# Refining a minibinder against a Sigma-70 family sigma factor

The surface covered by this minibinder was mostly helical, with leucines and aromatic rings interspersed with basic side chains and a proline-rich tail alongside. It belongs to an RNA polymerase sigma factor of the Sigma-70 family from Negativicoccus succinicivorans.

Target sequence: METSYLTANDIDLMTAAQDGDAIAATVLYRRYLPLIHATARTFFTRDRDELLAVIRFAFWEAVGRYDKSRGVPVAGYLKTQLRYAAWNACAKHARTDQRANGGDTDTLPLSAPPREQPDVTYDRKELYRALHAALLTLPQRQRRVIYGVFFRQQTRGELARELHCTPQAISALKRRALDALRRKLAAYAPDKP

Starting binder, 63 residues: DSEIMKFTLAIYIYLYGSQYSDEELVKALYEVFKEQYPGLSYEDFKRLFKEVKNYPALKSNFQ

Predicted structure:
Amino acid sequence: METSYLTANDIDLMTAAQDGDAIAATVLYRRYLPLIHATARTFFTRDRDELLAVIRFAFWEAVGRYDKSRGVPVAGYLKTQLRYAAWNACAKHARTDQRANGGDTDTLPLSAPPREQPDVTYDRKELYRALHAALLTLPQRQRRVIYGVFFRQQTRGELARELHCTPQAISALKRRALDALRRKLAAYAPDKP
Amino acid sequence: DSEIMKFTLAIYIYLYGSQYSDEELVKALYEVFKEQYPGLSYEDFKRLFKEVKNYPALKSNFQ
Repeated sequence: METSYLTANDIDLMTAAQDGDAIAATVLYRRYLPLIHATARTFFTRDRDELLAVIRFAFWEAVGRYDKSRGVPVAGYLKTQLRYAAWNACAKHARTDQRANGGDTDTLPLSAPPREQPDVTYDRKELYRALHAALLTLPQRQRRVIYGVFFRQQTRGELARELHCTPQAISALKRRALDALRRKLAAYAPDKP
Repeated sequence: DSEIMKFTLAIYIYLYGSQYSDEELVKALYEVFKEQYPGLSYEDFKRLFKEVKNYPALKSNFQ
């Protein structure tokens, strides 16, 4: 990892991450891990891992939406965005309290095993981070559709209403987004058995 | 983190599900996911795969 990433200011990291720089995205994420965990601690939940997952996704969505020209400091912006996401998740969680509790409290459940430890790189061995870096490179409406479909399990009709477009436009946005993700994630494609 | 794992799995199933049978895909994806999740057993992964395969996003009628 280049030392310049570790000392870069937040605006430069946000801009680089928005342009698809996976190292910048990883450094930014690690810098704000304390805020993510602190945000999770301020809300009561029966499923801490689920709340952390929602806050992590909100972090990446917020990074993609950040507009430096509006002059809002990055830290304050992220704090507001993460609190809103946590609050909204806790309201939904109160209505659906039968969810299974799984996973642990960090970004990944376990470290890689020692037996076969390839050089640790942020972009090649981490499916999770590769996906989210790729998502940050999508235009905002395409990213919204991917989160809506695959994370929030929204229907085409719900997304069309939310984005004020036709269901056909949602289908086109989804197709374009997944085509782009397929290209960007080609290095992580499963080997045929 | 199970919710992030399921989100990630759903996208990969969508991207590659038409190229492989379910049996082929679950085996291939496990080889990738076990690198990121060393404590993940194949039986647990199969259960997650089946759960995620039932998501509305992966049903053919969404499109």

Each trial mutated the template, meaning the best binder so far, and was compared with it. All structures, and all gains, losses or ties in binding, were computed rather than measured.

## Trial 1: I4E

Binder I4, in helix 1, lay against target R56. With glutamate there, predicted binding was far stronger, and the mutant became the template. The binder shifted, bringing E4 against target Y128 and letting binder Q36 hydrogen-bond to the backbone of target L127. A polar side chain may have suited this spot better, although no salt bridge to R56 appeared.

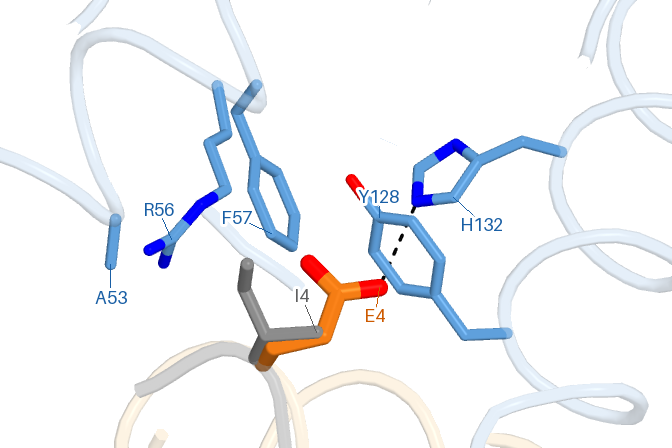
I4E, with the old side chain gray, the new one orange, and target residues including R56, Y128 and H132 blue. Here and below, any dashes link polar atoms that lie close in one sampled model; the text goes by what most predictions agree on, which may be fewer bonds.

## Trial 2: D1M and F62L

Binder D1 formed a salt bridge with target R56, while F62, at the opposite end, touched target V149, T155, R156, I170 and K174. Predicted binding was essentially unchanged, so the template stayed. Neither new residue held a steady contact, suggesting that these terminal interactions contributed little.

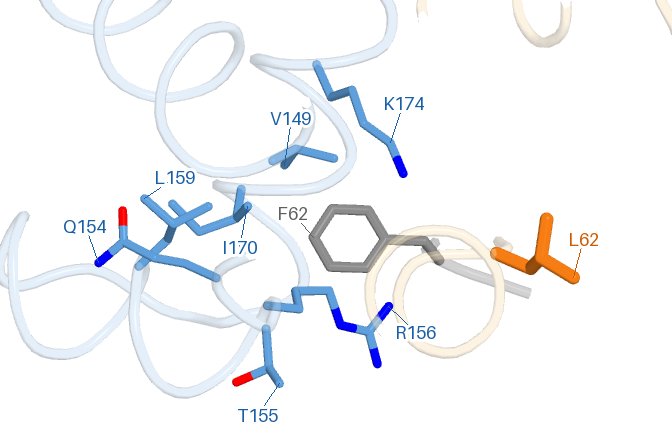
F62L beside target V149, R156, I170 and K174.

## Trial 3: E4I and F62L

Here F62L again altered the contact around target V149, while binder E4, against target Y128, reverted to isoleucine. This variant was expected to be a far weaker binder. The pose moved, both new residues only grazed the target, and binder F7 lost target F57 and L131. Since F62L had been tolerated in trial 2, the reversion was the likelier cause.

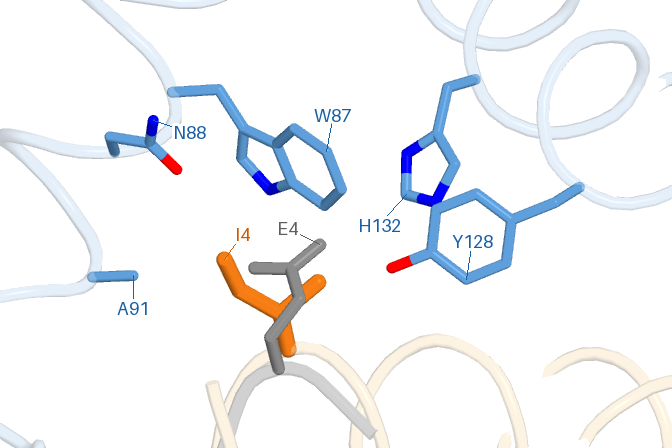
E4I near target W87, Y128 and H132, with the old binder laid onto the new pose.

## Trial 4: F7L and V32R

Binder F7, in helix 1, sat among target F57, L131, L135, I146, Y147, F150 and F151, and V32, in helix 2, touched target P190. The pair made predicted binding much weaker. L7 kept only F151, while R32 reached target L127 and Y188. Leucine probably could not fill the space left by the ring, though the arginine may also have cost something.

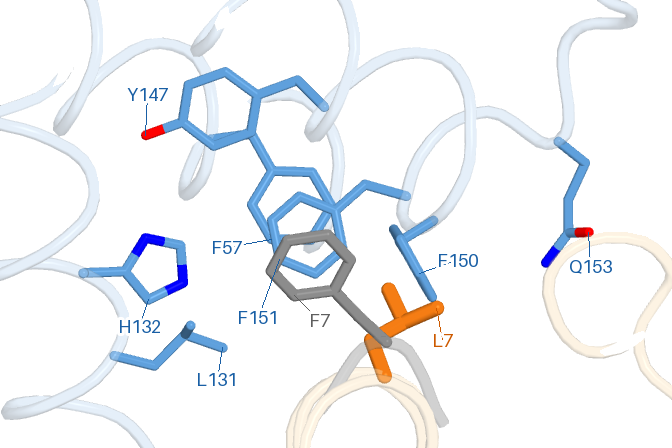
F7L among target F57, L131, F150 and F151.

## Trial 5: E4V, Q36I and P56A

Binder E4 rested on target Y128, Q36 in helix 2 hydrogen-bonded to the backbone of target E126 and L127, and loop residue P56 brushed target Q153. Predicted binding fell sharply. The binder could not be placed reliably, leaving no new contacts to interpret. Losing polar groups at positions 4 and 36 was a plausible cause, but no mutation was isolated.

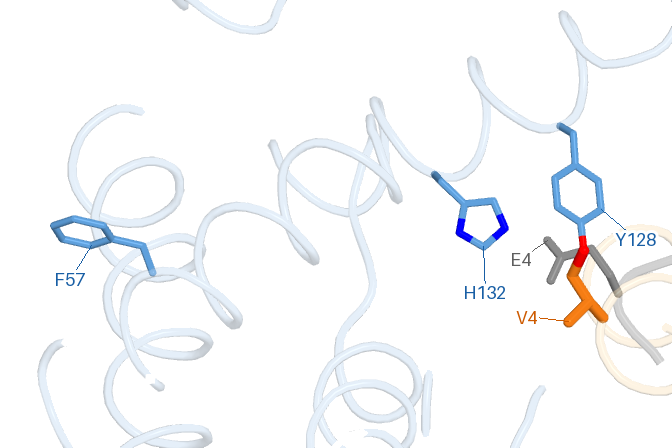
E4V with target F57, Y128 and H132.

## Trial 6: F7L and Y55R

Leucine again replaced binder F7 in the hydrophobic pocket, now with arginine replacing Y55, a loop residue against target Q153. The result was expected to be a much weaker binder, and no dependable pose emerged. Sharing F7L with trial 4 cast suspicion on the lost phenyl ring without clearing Y55R.

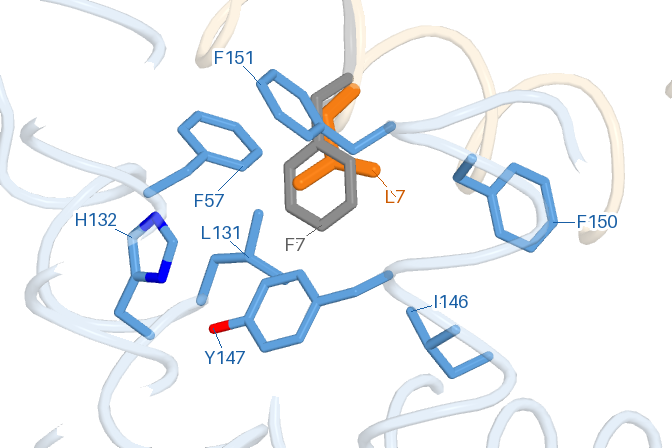
F7L near target L131, I146, F150 and F151, with the variant laid onto the earlier pose.

## Trial 7: F62Y

This mutation added a hydroxyl to binder F62, which lay against the target patch that included V149, R156 and K174. Predicted binding stayed about level, and the template was retained. Y62 hydrogen-bonded to the backbone of target Q154 and R156 but left I170 and K174. Position 62 again appeared permissive.

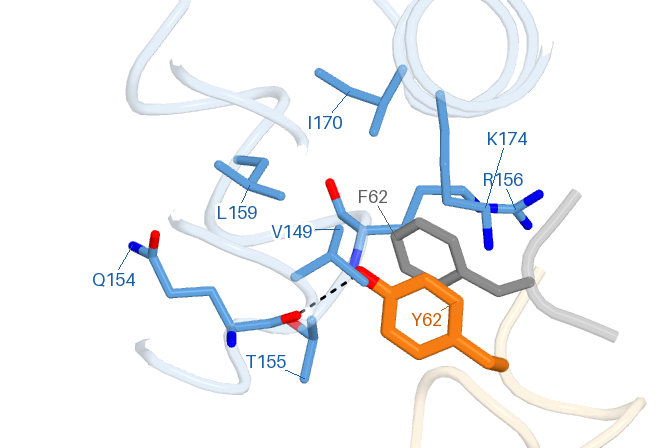
F62Y beside target V149, Q154, T155 and R156.

## Trial 8: Q36R

Binder Q36 touched target L127 and hydrogen-bonded to the backbone there and at E126. Arginine made predicted binding far weaker. In a shifted pose, R36 lay against target Y128 without those bonds, and binder F7 lost target L131. In this template, the glutamine amide probably helped hold the binder in register.

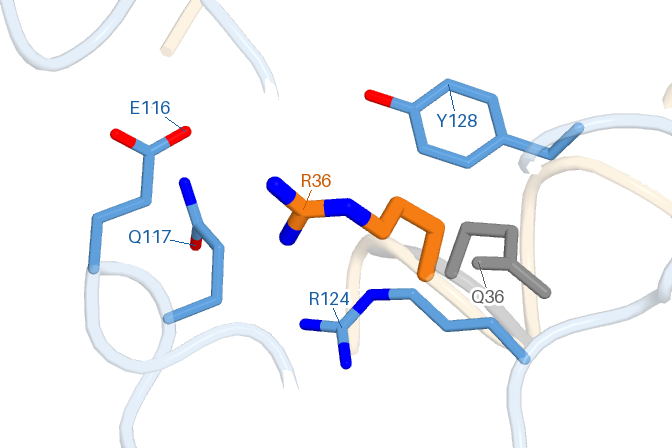
Q36R near target R124 and Y128, with the old binder laid onto the new pose.

## Trial 9: Y20R and Y55H

Both binder tyrosines were in loops, Y20 against target K192 and P193, and Y55 against target Q153. There was no appreciable change in predicted binding, and neither mutation was kept. R20 formed a salt bridge with target D191 and H55 hydrogen-bonded to Q153. Losses elsewhere, at target K174, P190 and P193, may have offset these gains.

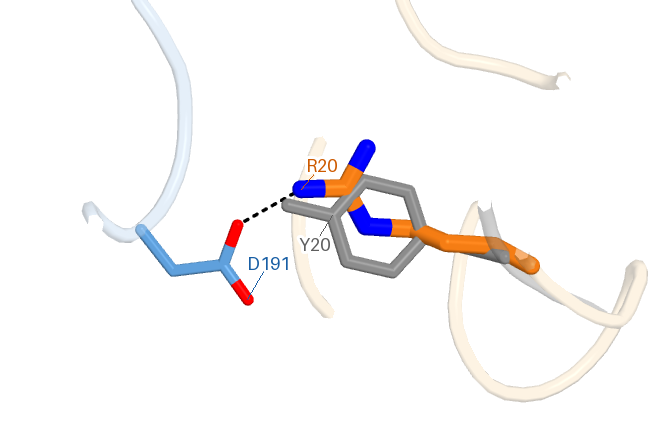
Y20R and target D191, with the old binder laid onto the new pose.

## Trial 10: Y12L and Y55W

Binder Y12, in helix 1, touched target L127, Y188 and P190, and Y55 still met target Q153. The double mutant was expected to be a stronger binder and became the template. L12 lay against target L127 and L131, W55 stayed on Q153, and the pose shifted so that binder E4 hydrogen-bonded to target Y128. Leucine may have fitted the two target leucines more neatly, but its contribution could not be separated from the tryptophan's.

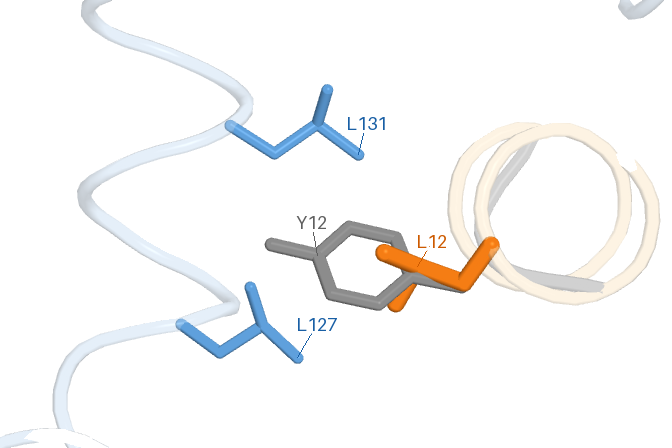
Y12L with target L127 and L131, with the old binder laid onto the new pose.

## Trial 11: E3A, I11A and E35D

In helix 1, binder E3 formed a salt bridge with target R83, and I11 nestled among target L131, L135, I146 and F150. In helix 2, E35 paired with target K125. Shortening all three left predicted binding much weaker, with no trustworthy pose. A hydrophobic gap at position 11 was a reasonable explanation, though disrupted salt bridges could have contributed.

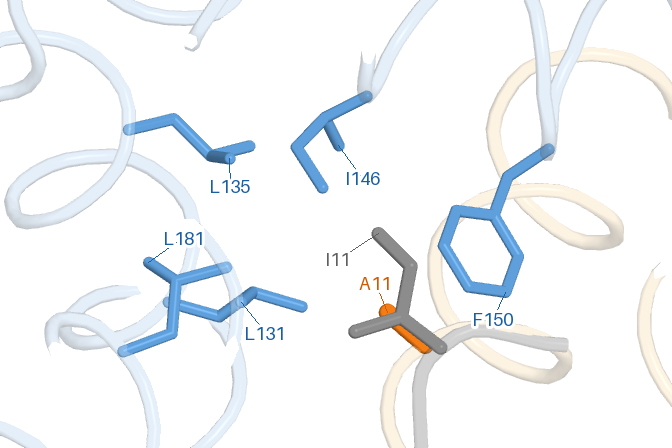
I11A among target L131, L135, I146 and F150.

## Trial 12: F7K and L29F

Binder F7 now contacted target W87, H132, L135, I146, F150 and F151, whereas L29, in helix 2, only skimmed target L127 and P190. Far weaker binding was predicted, and the binder's placement was uncertain. Burying a lysine's charge in that pocket would probably be costly, although the bulkier F29 might also have interfered.

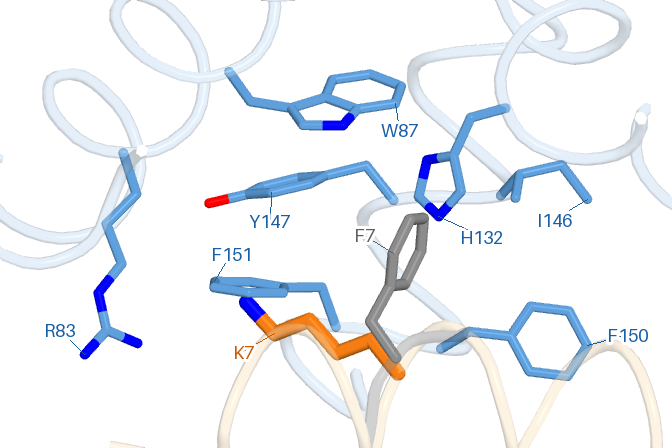
F7K near target H132, I146, F150 and F151, with the variant laid onto the earlier pose.

## Trial 13: E4K

Binder E4 hydrogen-bonded to target Y128 and touched H132. Reversing its charge left predicted binding about the same, so glutamate stayed. K4 lay against both target rings. Taken with the isoleucine and valine variants, this suggested that a long, polar side chain mattered more than the sign of its charge.

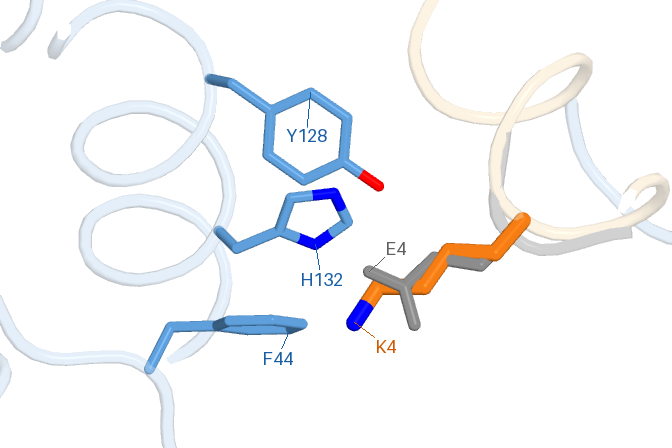
E4K with target F44, Y128 and H132.

## Trial 14: E35V, Q36R and N54K

Binder E35 formed a salt bridge with target K125, Q36 now rested on target Y128, and N54, in helix 3, had no lasting contact. Predicted binding was stronger, and all three mutations entered the template. V35 still touched K125, R36 remained on Y128, and K54 found no steady partner, so the contacts did not explain the gain. Q36R, so costly in trial 8, was perhaps tolerated because glutamine's backbone bonds had already gone.

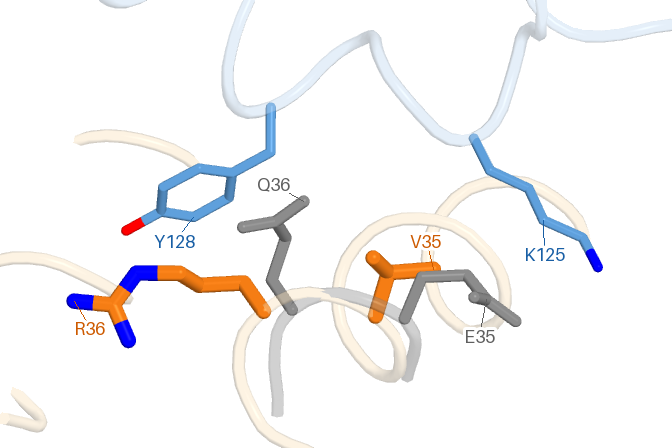
Q36R and E35V beside target K125 and Y128.

## Trial 15: F7H

Binder F7 was surrounded by target H132, L135, I146, F150 and F151. The histidine variant was expected to be a weaker binder and was not kept. H7 retained both phenylalanines and hydrogen-bonded to the backbone of F151, but lost the other partners. Its smaller, more polar ring apparently filled the pocket less well.

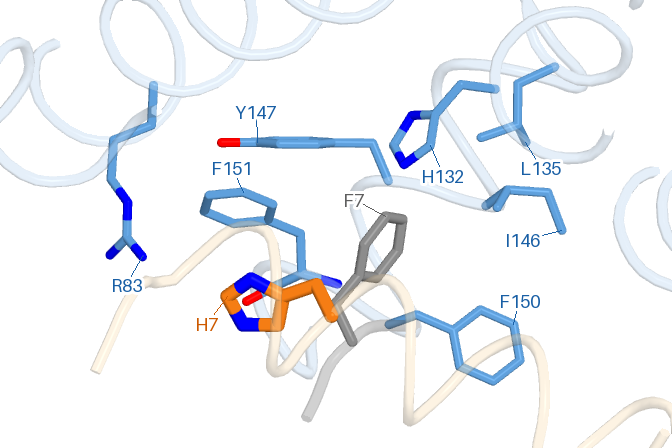
F7H among target H132, L135, I146, F150 and F151.

## The resulting design

The best design came from trial 14 and carried I4E, Y12L, E35V, Q36R, N54K and Y55W. It was expected to be a far stronger binder than the starting design, and its interface was modelled with confidence.

Final sequence: DSEEMKFTLAILIYLYGSQYSDEELVKALYEVFKVRYPGLSYEDFKRLFKEVKKWPALKSNFQ

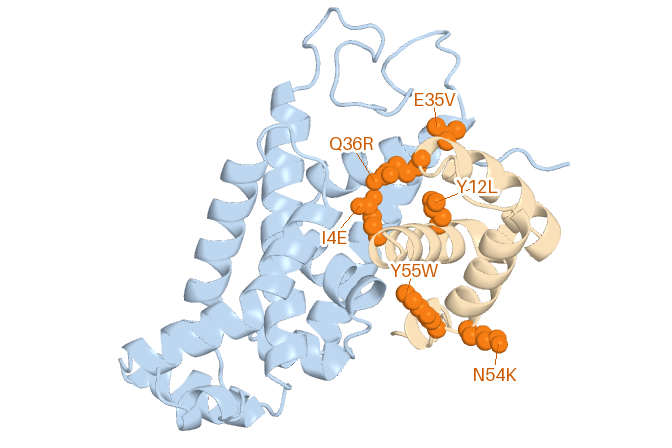
The final complex, with the target pale blue, the binder pale orange, and side chains that differ from the start as orange spheres.

## What this target wants from a binder

The predictions favored a hydrophobic face on helix 1, centered on phenylalanine at 7 against target L135, I146, F150 and F151, with a bulky aliphatic residue at 11 beside it. Binder L12 met target L127 and L131, while Y14, L15 and Y16, never varied, extended the interface toward target L178 and P190. Position 4 did best with a long polar side chain of either charge, next to target Y128 and H132. Binder V32, F33, R36 and Y37 also gathered around target Y128. Position 55 accepted several aromatic rings against target Q153, and position 62 was forgiving.

The predictions disfavored smaller or charged residues at 7, branched hydrophobic residues at 4 and, less certainly, alanine at 11. They also argued against replacing glutamine at 36 in a pose where it hydrogen-bonded to the target's backbone.